The target was a MoaD family protein from Coprothermobacter proteolyticus, one of a family of small sulfur carriers with a ubiquitin-like fold. The site lay across several of its strands, the neighboring loops and a short stretch of helix, and the binder was a nanobody.

Target sequence: MKLEVEFFATLRLKLPKPTYEVDMPEGSTVKDLMRELDRITGQPVSEELFRGDEVIPGTVLLLNGKNILHLNGIHTPLEPGKVAVFPPVAGG

Starting nanobody: QVQLQESGGGLVQAGGSLRLSCVASGRISSSNLWVWFRQAPGKERKFVAAILLGDTDYAESVKGRFTISRDNAKNTVHLQMNSLKPEDTAVYYCHSEDPYTLPEYWGKGTQVTVSS

Co-folded model of the target and the binder:
């Protein structure tokens, strides 16, 4: 399934590109996506967003506009479309 | 309790513009996420645009035509909708949530109808 992942705030400054196109197997979860993003960016992106399987307070990860905290957190099944990633902490 | 109220919907011809507003009745943190969704008849509610601390994100179908913004009061979010198409016809819902404490709020929606 095709996903476009866009990083915002401090992650835009740390990463080589602000946006990545990612192809994930059907049935993949946000956890699987985090592992793949760490691999393709070469950065521990997952550690900026999650502590273990729990969302770090202030993290906003939108799957087609819906915050995964209102879904199933890191275990949320992926859907084709767009993922927007905002790390914790305002204005940095 | 905070309540969100949308306004600015209506009937417009294709190619026209509308400006939606969403006003919160109480305090909203500067760190709140704001999202516009829309729902066409018989369809699922779909993402339109989001704003968090000045960063904006858009659905591909509206990029370049719609602009989300937050005013200086931070209790109001706008959606400027330009170059409207019949496919943009839907009820538009305002949503806000605090990413630290997780209360979320939804408006009742405002109808946008784009005639060809």
């Amino acid at each position: 399934m095709k996903l476009e992942v866009e990083f915002f705030a401090t992650l835009r400054l740390k990463l080589p590109k602000p946006t990545y196109e990612v192809d994930m197997p059907e049935g993949s979860t946000v956890k699987d996506l985090m592992r793949e993003l760490d691999r393709i960016t070469g950065q521990p992106v997952s550690e900026e967003l999650f502590r273990g399987d729990e969302v770090i307070p202030g993290t906003v990860l939108l799957l087609n506009g819906k915050n995964i905290l209102h879904l199933n957190g890191i275990h949320t099944p992926l859907e084709p479309g767009k993922v927007a990633v905002f790390p914790p902490v305002a204005g940095g | 309790q905070v309540q969100l109220q949308e306004s600015g919907g209506g009937l417009v011809q294709a190619g026209g513009s509308l400006r939606l507003s969403c006003v919160a009745s109480g305090r909203i943190s500067s760190s709140n996420l704001w999202v516009w969704f829309r729902q066409a008849p018989g369809k699922e509610r779909k993402f339109v645009a989001a704003i968090l601390l000045g960063d904006t994100d858009y659905a591909e179908s509206v990029k370049g035509r719609f602009t989300i913004s937050r005013d200086n009061a931070k209790n109001t979010v706008h959606l400027q909708m330009n170059s409207l198409k019949p496919e943009d016809t839907a009820v538009y819902y305002c949503h806000s949530e605090d990413p630290y404490t997780l209360p979320e709020y939804w408006g009742k929606g405002t109808q946008v109808t784009v005639s060809s």

Residues are numbered sequentially along each chain, not by an antibody convention. All structures and all effects of mutations were predicted by computation rather than measured.

In the starting model, the nanobody's L33, L52 and D55 covered a hydrophobic patch formed by target F8, V60, L62 and F86. Its framework residues F37 and F47 lay against the target loop from N64 to K66, while CDR3 reached target P57 and G58 as well as N67, L69 and H70. Each mutant was made from the working design, the best sequence up to that point, and compared with it.

The first mutant combined L33I in CDR1 with D55E in CDR2. L33 had rested on target V60 and L62, while D55 had touched target F8 and F86 and hydrogen-bonded to the backbone of A9. The pair gave a poorer predicted binder and was dropped. I33 exchanged target L62 for F86, and E55 lay against target F8 and A9 with a salt bridge to R12. The new ion pair may not have repaid the lost packing and hydrogen bond, though neither mutation was tested alone.

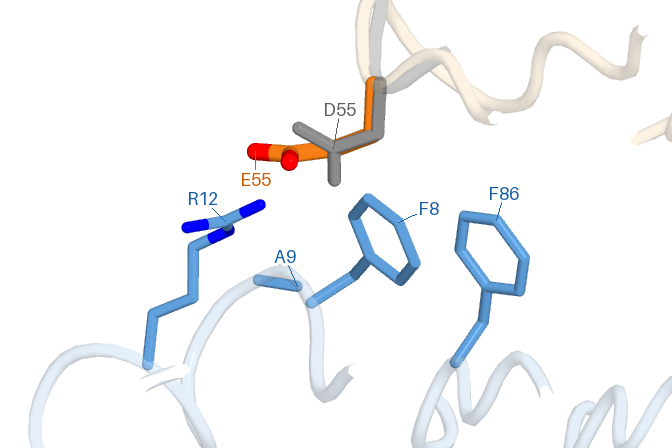
D55E beside target F8, A9, R12 and F86, with the old side chain in gray, the new one in orange and target residues in blue. These views use one predicted model apiece and draw its polar contacts as dashes; a bond that most other predictions lack is treated as absent in the text.

D57A changed a CDR2 aspartate that touched target F8 and formed a salt bridge with target K82, but also sat near the like charge of target E6. This mutant was a better predicted binder and became the working design. A57 kept the contact with F8, and the backbone of binder Y58 gained a hydrogen bond to K82, while binder P99 lost its backbone bond to target G58. Relief of repulsion and an easier fit probably outweighed the salt bridge.

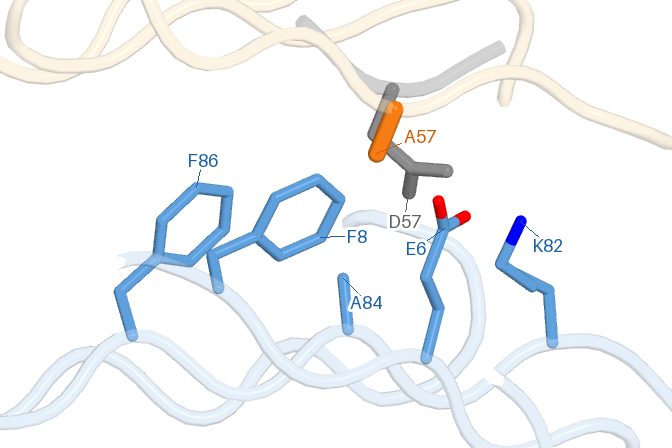
D57A with target E6, F8, K82, A84 and F86.

In CDR3, E97F replaced a glutamate that lay against target N67 and hydrogen-bonded to both N67 and H70. The result was a much poorer predicted binder, so E97 stayed. The mutant could not be placed reliably on the target. A phenyl ring cannot reproduce a carboxylate's hydrogen bonds, which suggested that a polar anchor had been removed, although the added bulk may also have mattered.

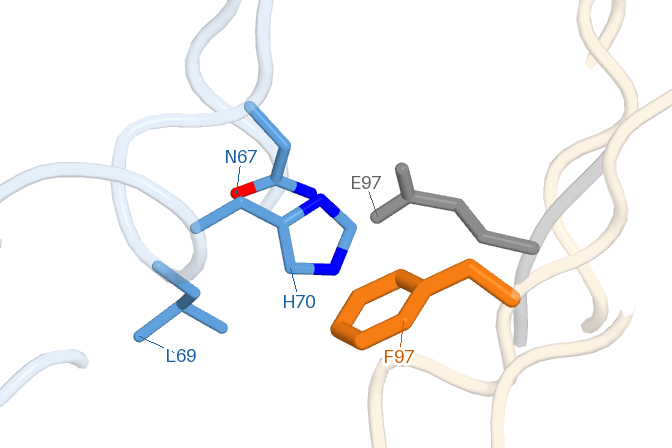
E97F near target N67, L69 and H70.

Y100F removed the hydroxyl from a CDR3 tyrosine resting on target P57 and G58. Predicted binding was essentially unchanged, and the working design stood. Phenylalanine met the same residues, so the ring appeared sufficient for this contact.

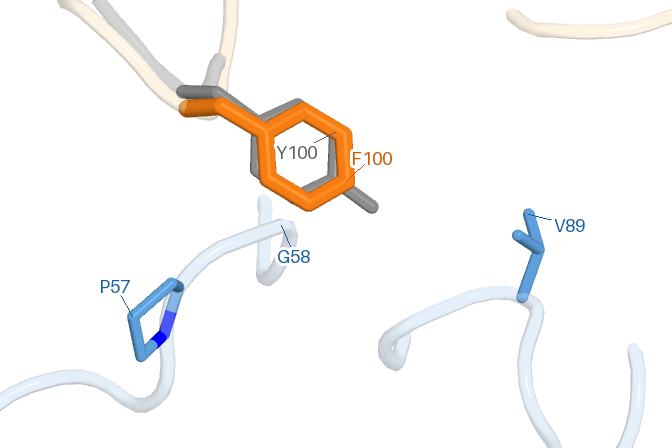
Y100F beside target P57, G58 and V89.

L102T put a smaller, polar side chain in place of the CDR3 leucine that leaned on target L69 and H70. The mutant was neither a better nor a poorer predicted binder and was not kept. Threonine only grazed H70, implying that the leucine's packing on the helix contributed little.

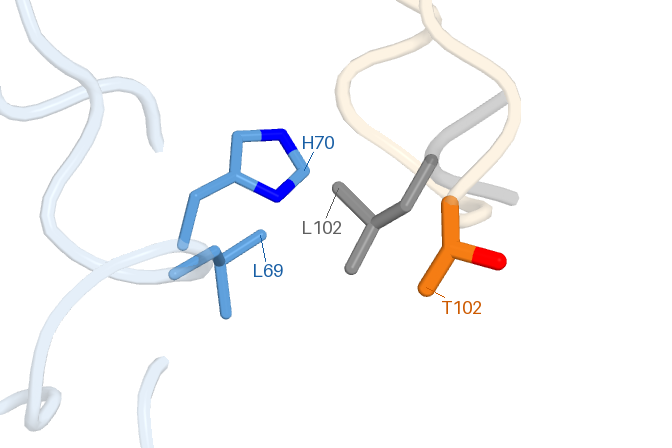
L102T with target L69 and H70.

L102S shortened the same leucine, still in contact with target L69 and H70, to serine. Predicted binding again stayed level, and leucine remained. S102 had no lasting contact with the target, while binder P99 regained its backbone hydrogen bond to target G58. Either the packing was dispensable or the restored bond made up for it.

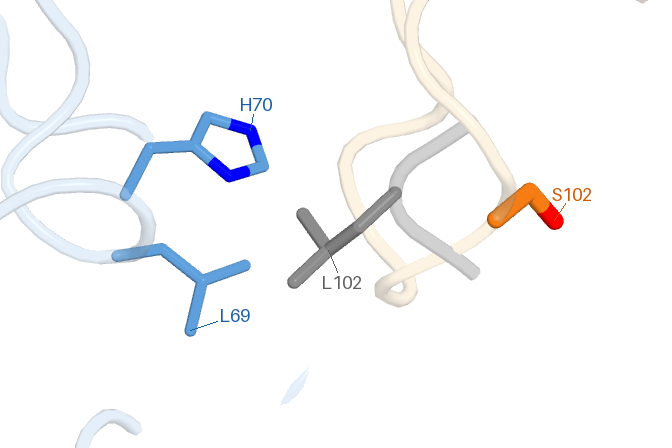
L102S with target L69 and H70.

A57Y introduced a large aromatic residue where alanine had touched only target F8. It made a poorer predicted binder and was set aside. Tyrosine reached target F8, K82 and A84, binder E60 gained a salt bridge to K82, and the backbone bond of binder P99 returned. However, binder L33 came away from target V60 and L62, and binder D55 from target F86. The ring probably propped the nanobody off the hydrophobic patch, at a cost that the new contacts did not cover.

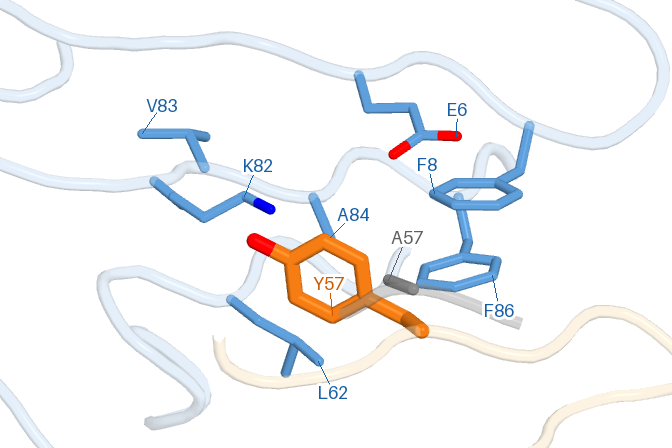
A57Y among target E6, F8, L62, K82, A84 and F86.

T56A trimmed a CDR2 threonine that only brushed target F8. The mutant was a better predicted binder, and the mutation joined D57A in the working design. Alanine touched F8 just as lightly, and binder D55 lost its hydrogen bond to the backbone of target A9. These contacts did not explain the gain.

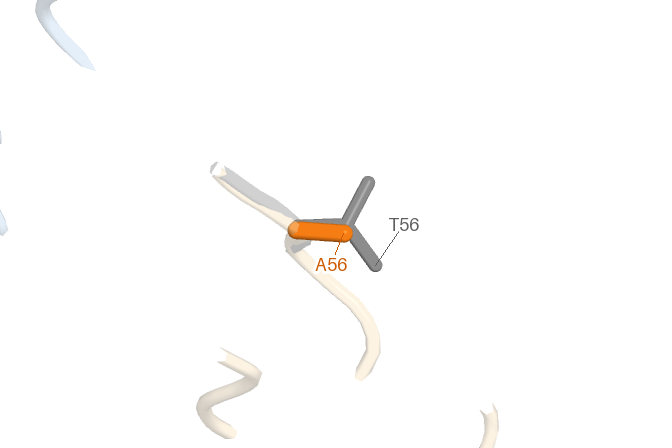
T56A, with no target residue near enough to be drawn.

A50G removed a CDR2 methyl group that made glancing contact with target L62. A much poorer predicted binder resulted, and A50 was retained. Glycine made no stable target contact, although binder D55 recovered its bond to target A9. So small a change in contacts hardly accounted for the loss. Glycine may have left a cavity or loosened the backbone leading into CDR2.

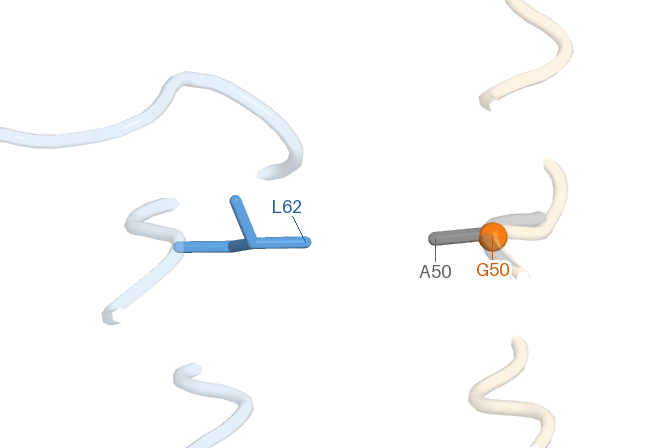
A50G next to target L62.

The next mutant paired Y100F with P103D, both in CDR3. Y100 had lain on target P57 and G58, whereas P103 had no persistent target contact. Together they gave a better predicted binder, and both were carried forward. F100 kept the tyrosine's partners and added V89, A90 and G91 in the target's C-terminal tail, and binder L52 also reached V89. D103 stayed clear of the target. Since Y100F alone had been neutral in an earlier working design, replacing the proline may have let the loop settle against the tail, but P103D was never tested separately.

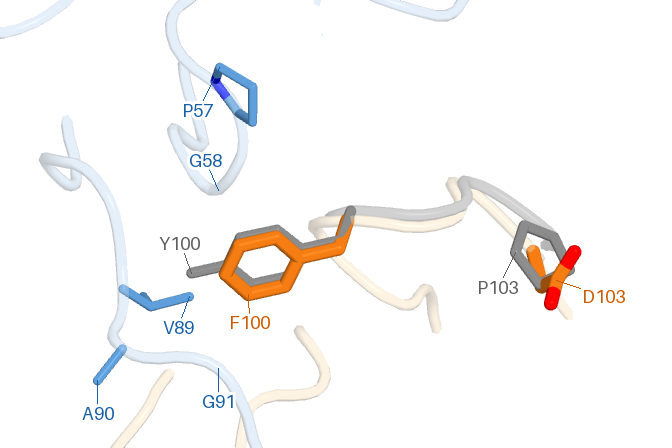
Y100F and P103D with target P57, G58, V89, A90 and G91.

S29N altered a CDR1 serine that had no regular partner on the target. The mutant was a comparable predicted binder and was not adopted. Asparagine found no partner either, as would be expected outside the interface.

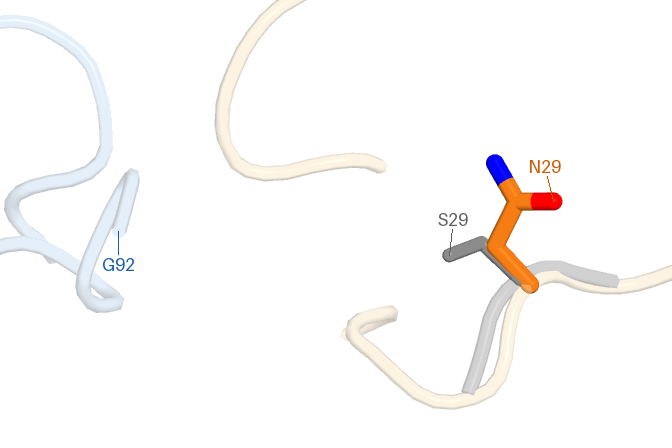
S29N and target G92.

L52S in CDR2 was combined with L102A in CDR3. L52 had nestled among target V60, F86 and V89, and L102 now touched target L69. This was a far poorer predicted binder, and both leucines stayed. S52 retained only F86, A102 merely skimmed target H70, and binder F100 lost target V89 and G91. Binder F47 also lost a contact it had acquired with target K82. Because small residues had been tolerated at position 102, the loss of hydrophobic bulk at 52 was the likelier cause, though it was not isolated.

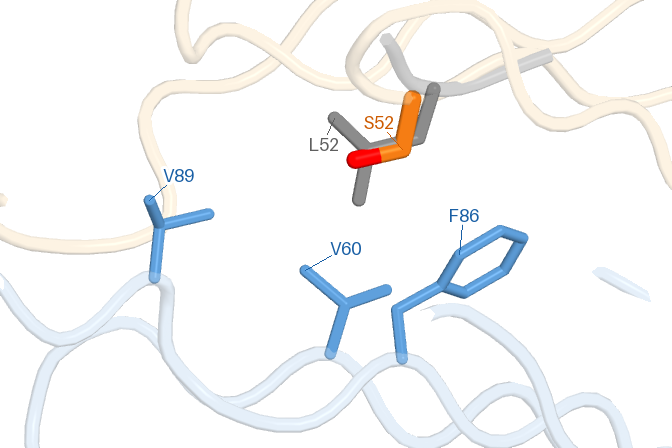
L52S with target V60, F86 and V89.

A57L and L102E changed, respectively, the alanine on target F8 and the leucine on target L69. The combination was discarded as a much poorer predicted binder. L57 added target A84, E102 remained on L69, and binder E60 formed a salt bridge with target K82. Meanwhile binder L33, F37 and F47 lost their respective contacts with target V60, K66 and K82. The pattern recalled A57Y and suggested crowding at position 57, but a charge placed against the nonpolar L69 could have contributed too.

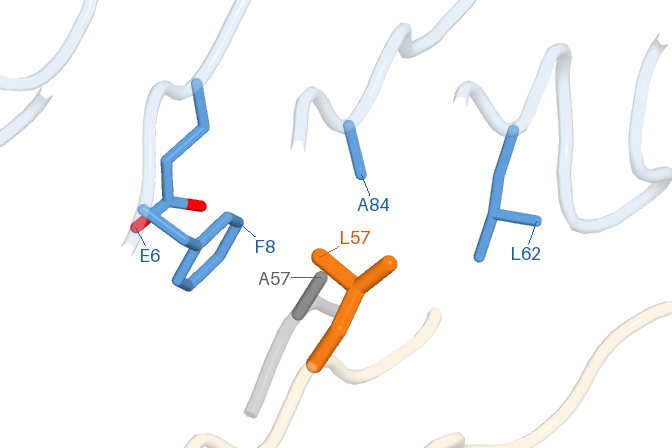
A57L among target E6, F8, L62 and A84.

S31Y and L102F introduced aromatic rings in CDR1 and CDR3. S31 had lightly touched target V89 and A90, and L102 had rested on target L69. The mutant proved a far poorer predicted binder and was not kept. Y31 lay against V89 and F102 against L69, but binder L52 lost V89, binder F100 lost target G91, and binder F47 lost target K82. Either ring might have displaced contacts worth more than its own.

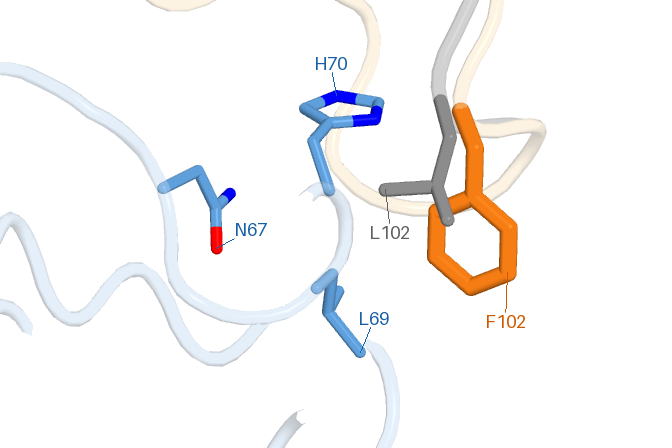
L102F near target N67, L69 and H70.

S31N placed an amide where serine had been at the fringe of target V89 and A90. Predicted binding hardly moved, leaving the working design as it was. Asparagine pressed against V89 and hydrogen-bonded to the backbone of A90, while binder L52 lost its hold on V89. Gain and loss apparently cancelled.

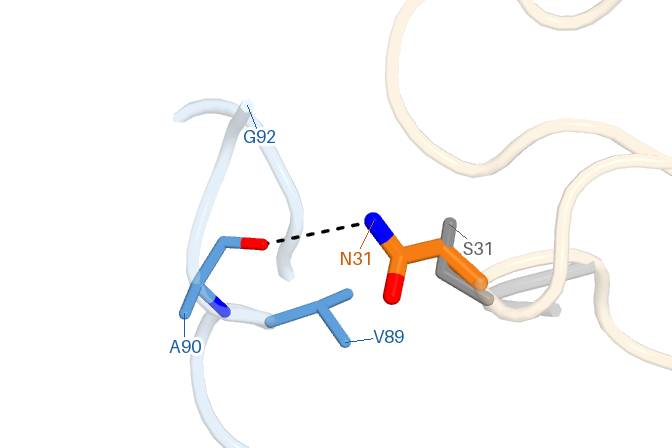
S31N beside target V89, A90 and G92.

S30G removed the side chain of the adjacent CDR1 serine, which did not consistently reach the target. It gave an equivalent predicted binder and was not retained. Glycine was likewise out of contact, so the interface seemed to ask little of this position.

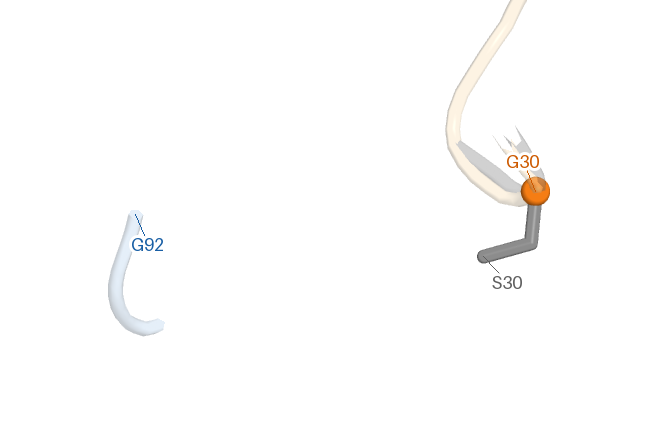
S30G and target G92.

V35Q in CDR1 came with E104Y in CDR3. V35 had just reached target G65, and E104 had lain against target H70. The mutant was about as good a predicted binder as the working design, which stayed in place. Q35 settled on G65 and hydrogen-bonded to its backbone, Y104 kept H70, and binder E97 gained packing there. Against this, binder L33, F37 and F47 lost target V60, K66 and K82, respectively. The interface seemed to have been rearranged without net benefit.

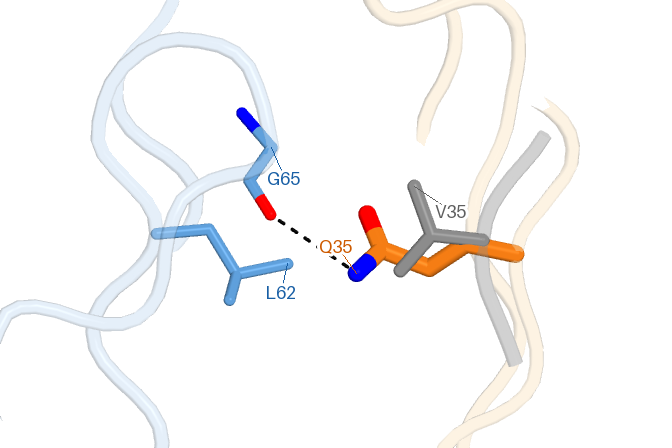
V35Q with target L62 and G65.

L52V and P99S changed residues of CDR2 and CDR3 that shared a surface. Both had touched target V60 and V89, with L52 also on target F86 and P99 on target G58. The outcome was a poorer predicted binder, and neither mutation was kept. V52 reached only F86, S99 made faint contact with G58 and V60, and binder F100 lost V89. Thinner hydrophobic cover over V60 and V89 was the likely reason, with each mutation's share unknown.

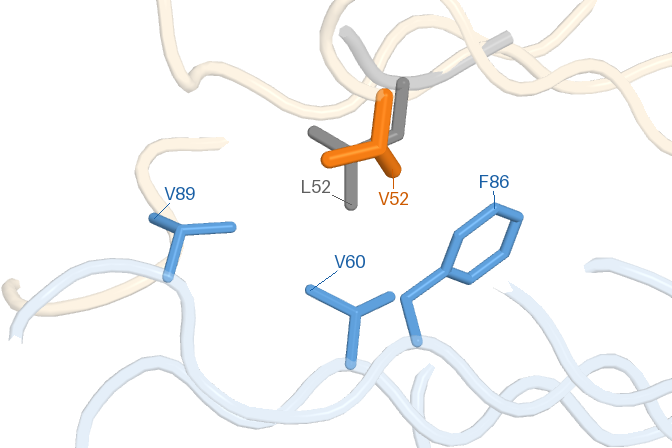
L52V with target V60, F86 and V89.

L102Q exchanged the leucine on target L69 for glutamine. The mutant was a poorer predicted binder, so leucine remained. Glutamine still touched L69, but binder L52 and F100 both lost target V89, and binder F47 lost target K82. Polarity alone was an unlikely explanation, given the earlier tolerance of serine and threonine. A longer polar side chain may have shifted the nanobody, or the position may have become more sensitive once CDR3 engaged more of the tail.

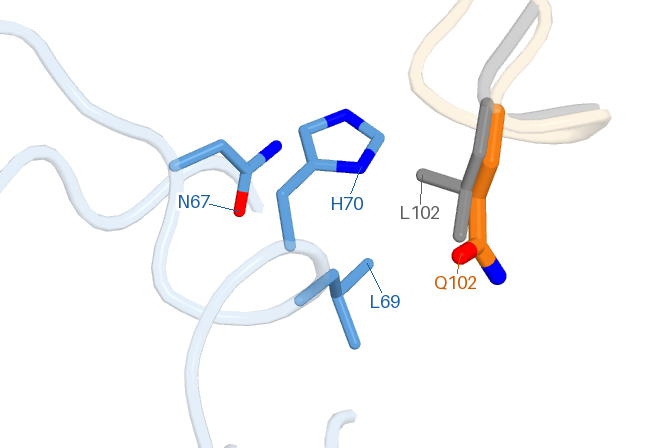
L102Q near target N67, L69 and H70.

The best design overall carried T56A, D57A, Y100F and P103D. It was a much better predicted binder than the starting nanobody, and its interface was modelled with confidence.

Final nanobody: QVQLQESGGGLVQAGGSLRLSCVASGRISSSNLWVWFRQAPGKERKFVAAILLGDAAYAESVKGRFTISRDNAKNTVHLQMNSLKPEDTAVYYCHSEDPFTLDEYWGKGTQVTVSS

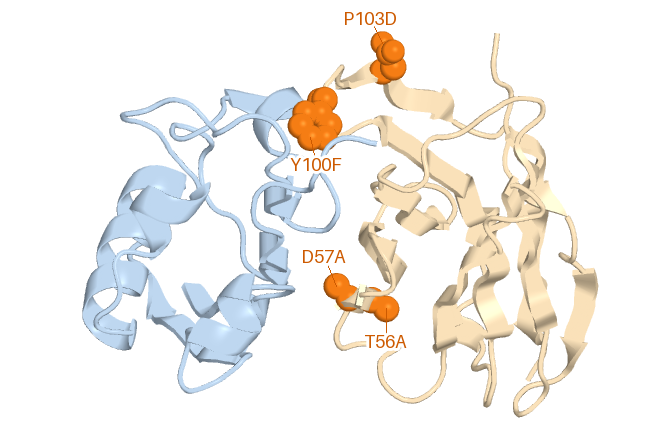
The final complex, with the target in pale blue, the nanobody in pale orange and the side chains changed by T56A, D57A, Y100F and P103D as orange spheres.

Against this target, the predictions favored continuous hydrophobic cover from the strands to the tail. Binder L33 and L52 supplied it over target V60, L62, F86 and V89, and binder P99 and F100 extended it to target P57, G58, A90 and G91, with F100 reaching furthest when accompanied by D103. The framework rings F37 and F47, which were never varied, lay on the loop around target G65. At target N67 and H70, the hydrogen-bonding glutamate at binder position 97 was strongly preferred to phenylalanine. In CDR2, alanine was favored over glycine at 50, over threonine at 56, and over both aspartate and tyrosine at 57.

The predictions argued against bulk or negative charge at binder position 57 and, on the evidence of paired mutations only, against shortening L52. Binder positions 29 and 30 tolerated the changes tried, and 31 accepted asparagine. Nothing improved on leucine at 102, where small polar residues were tolerated and glutamine was not. Added salt bridges and hydrogen bonds brought no predicted gain when they came at the expense of packing on the target's hydrophobic strands and tail.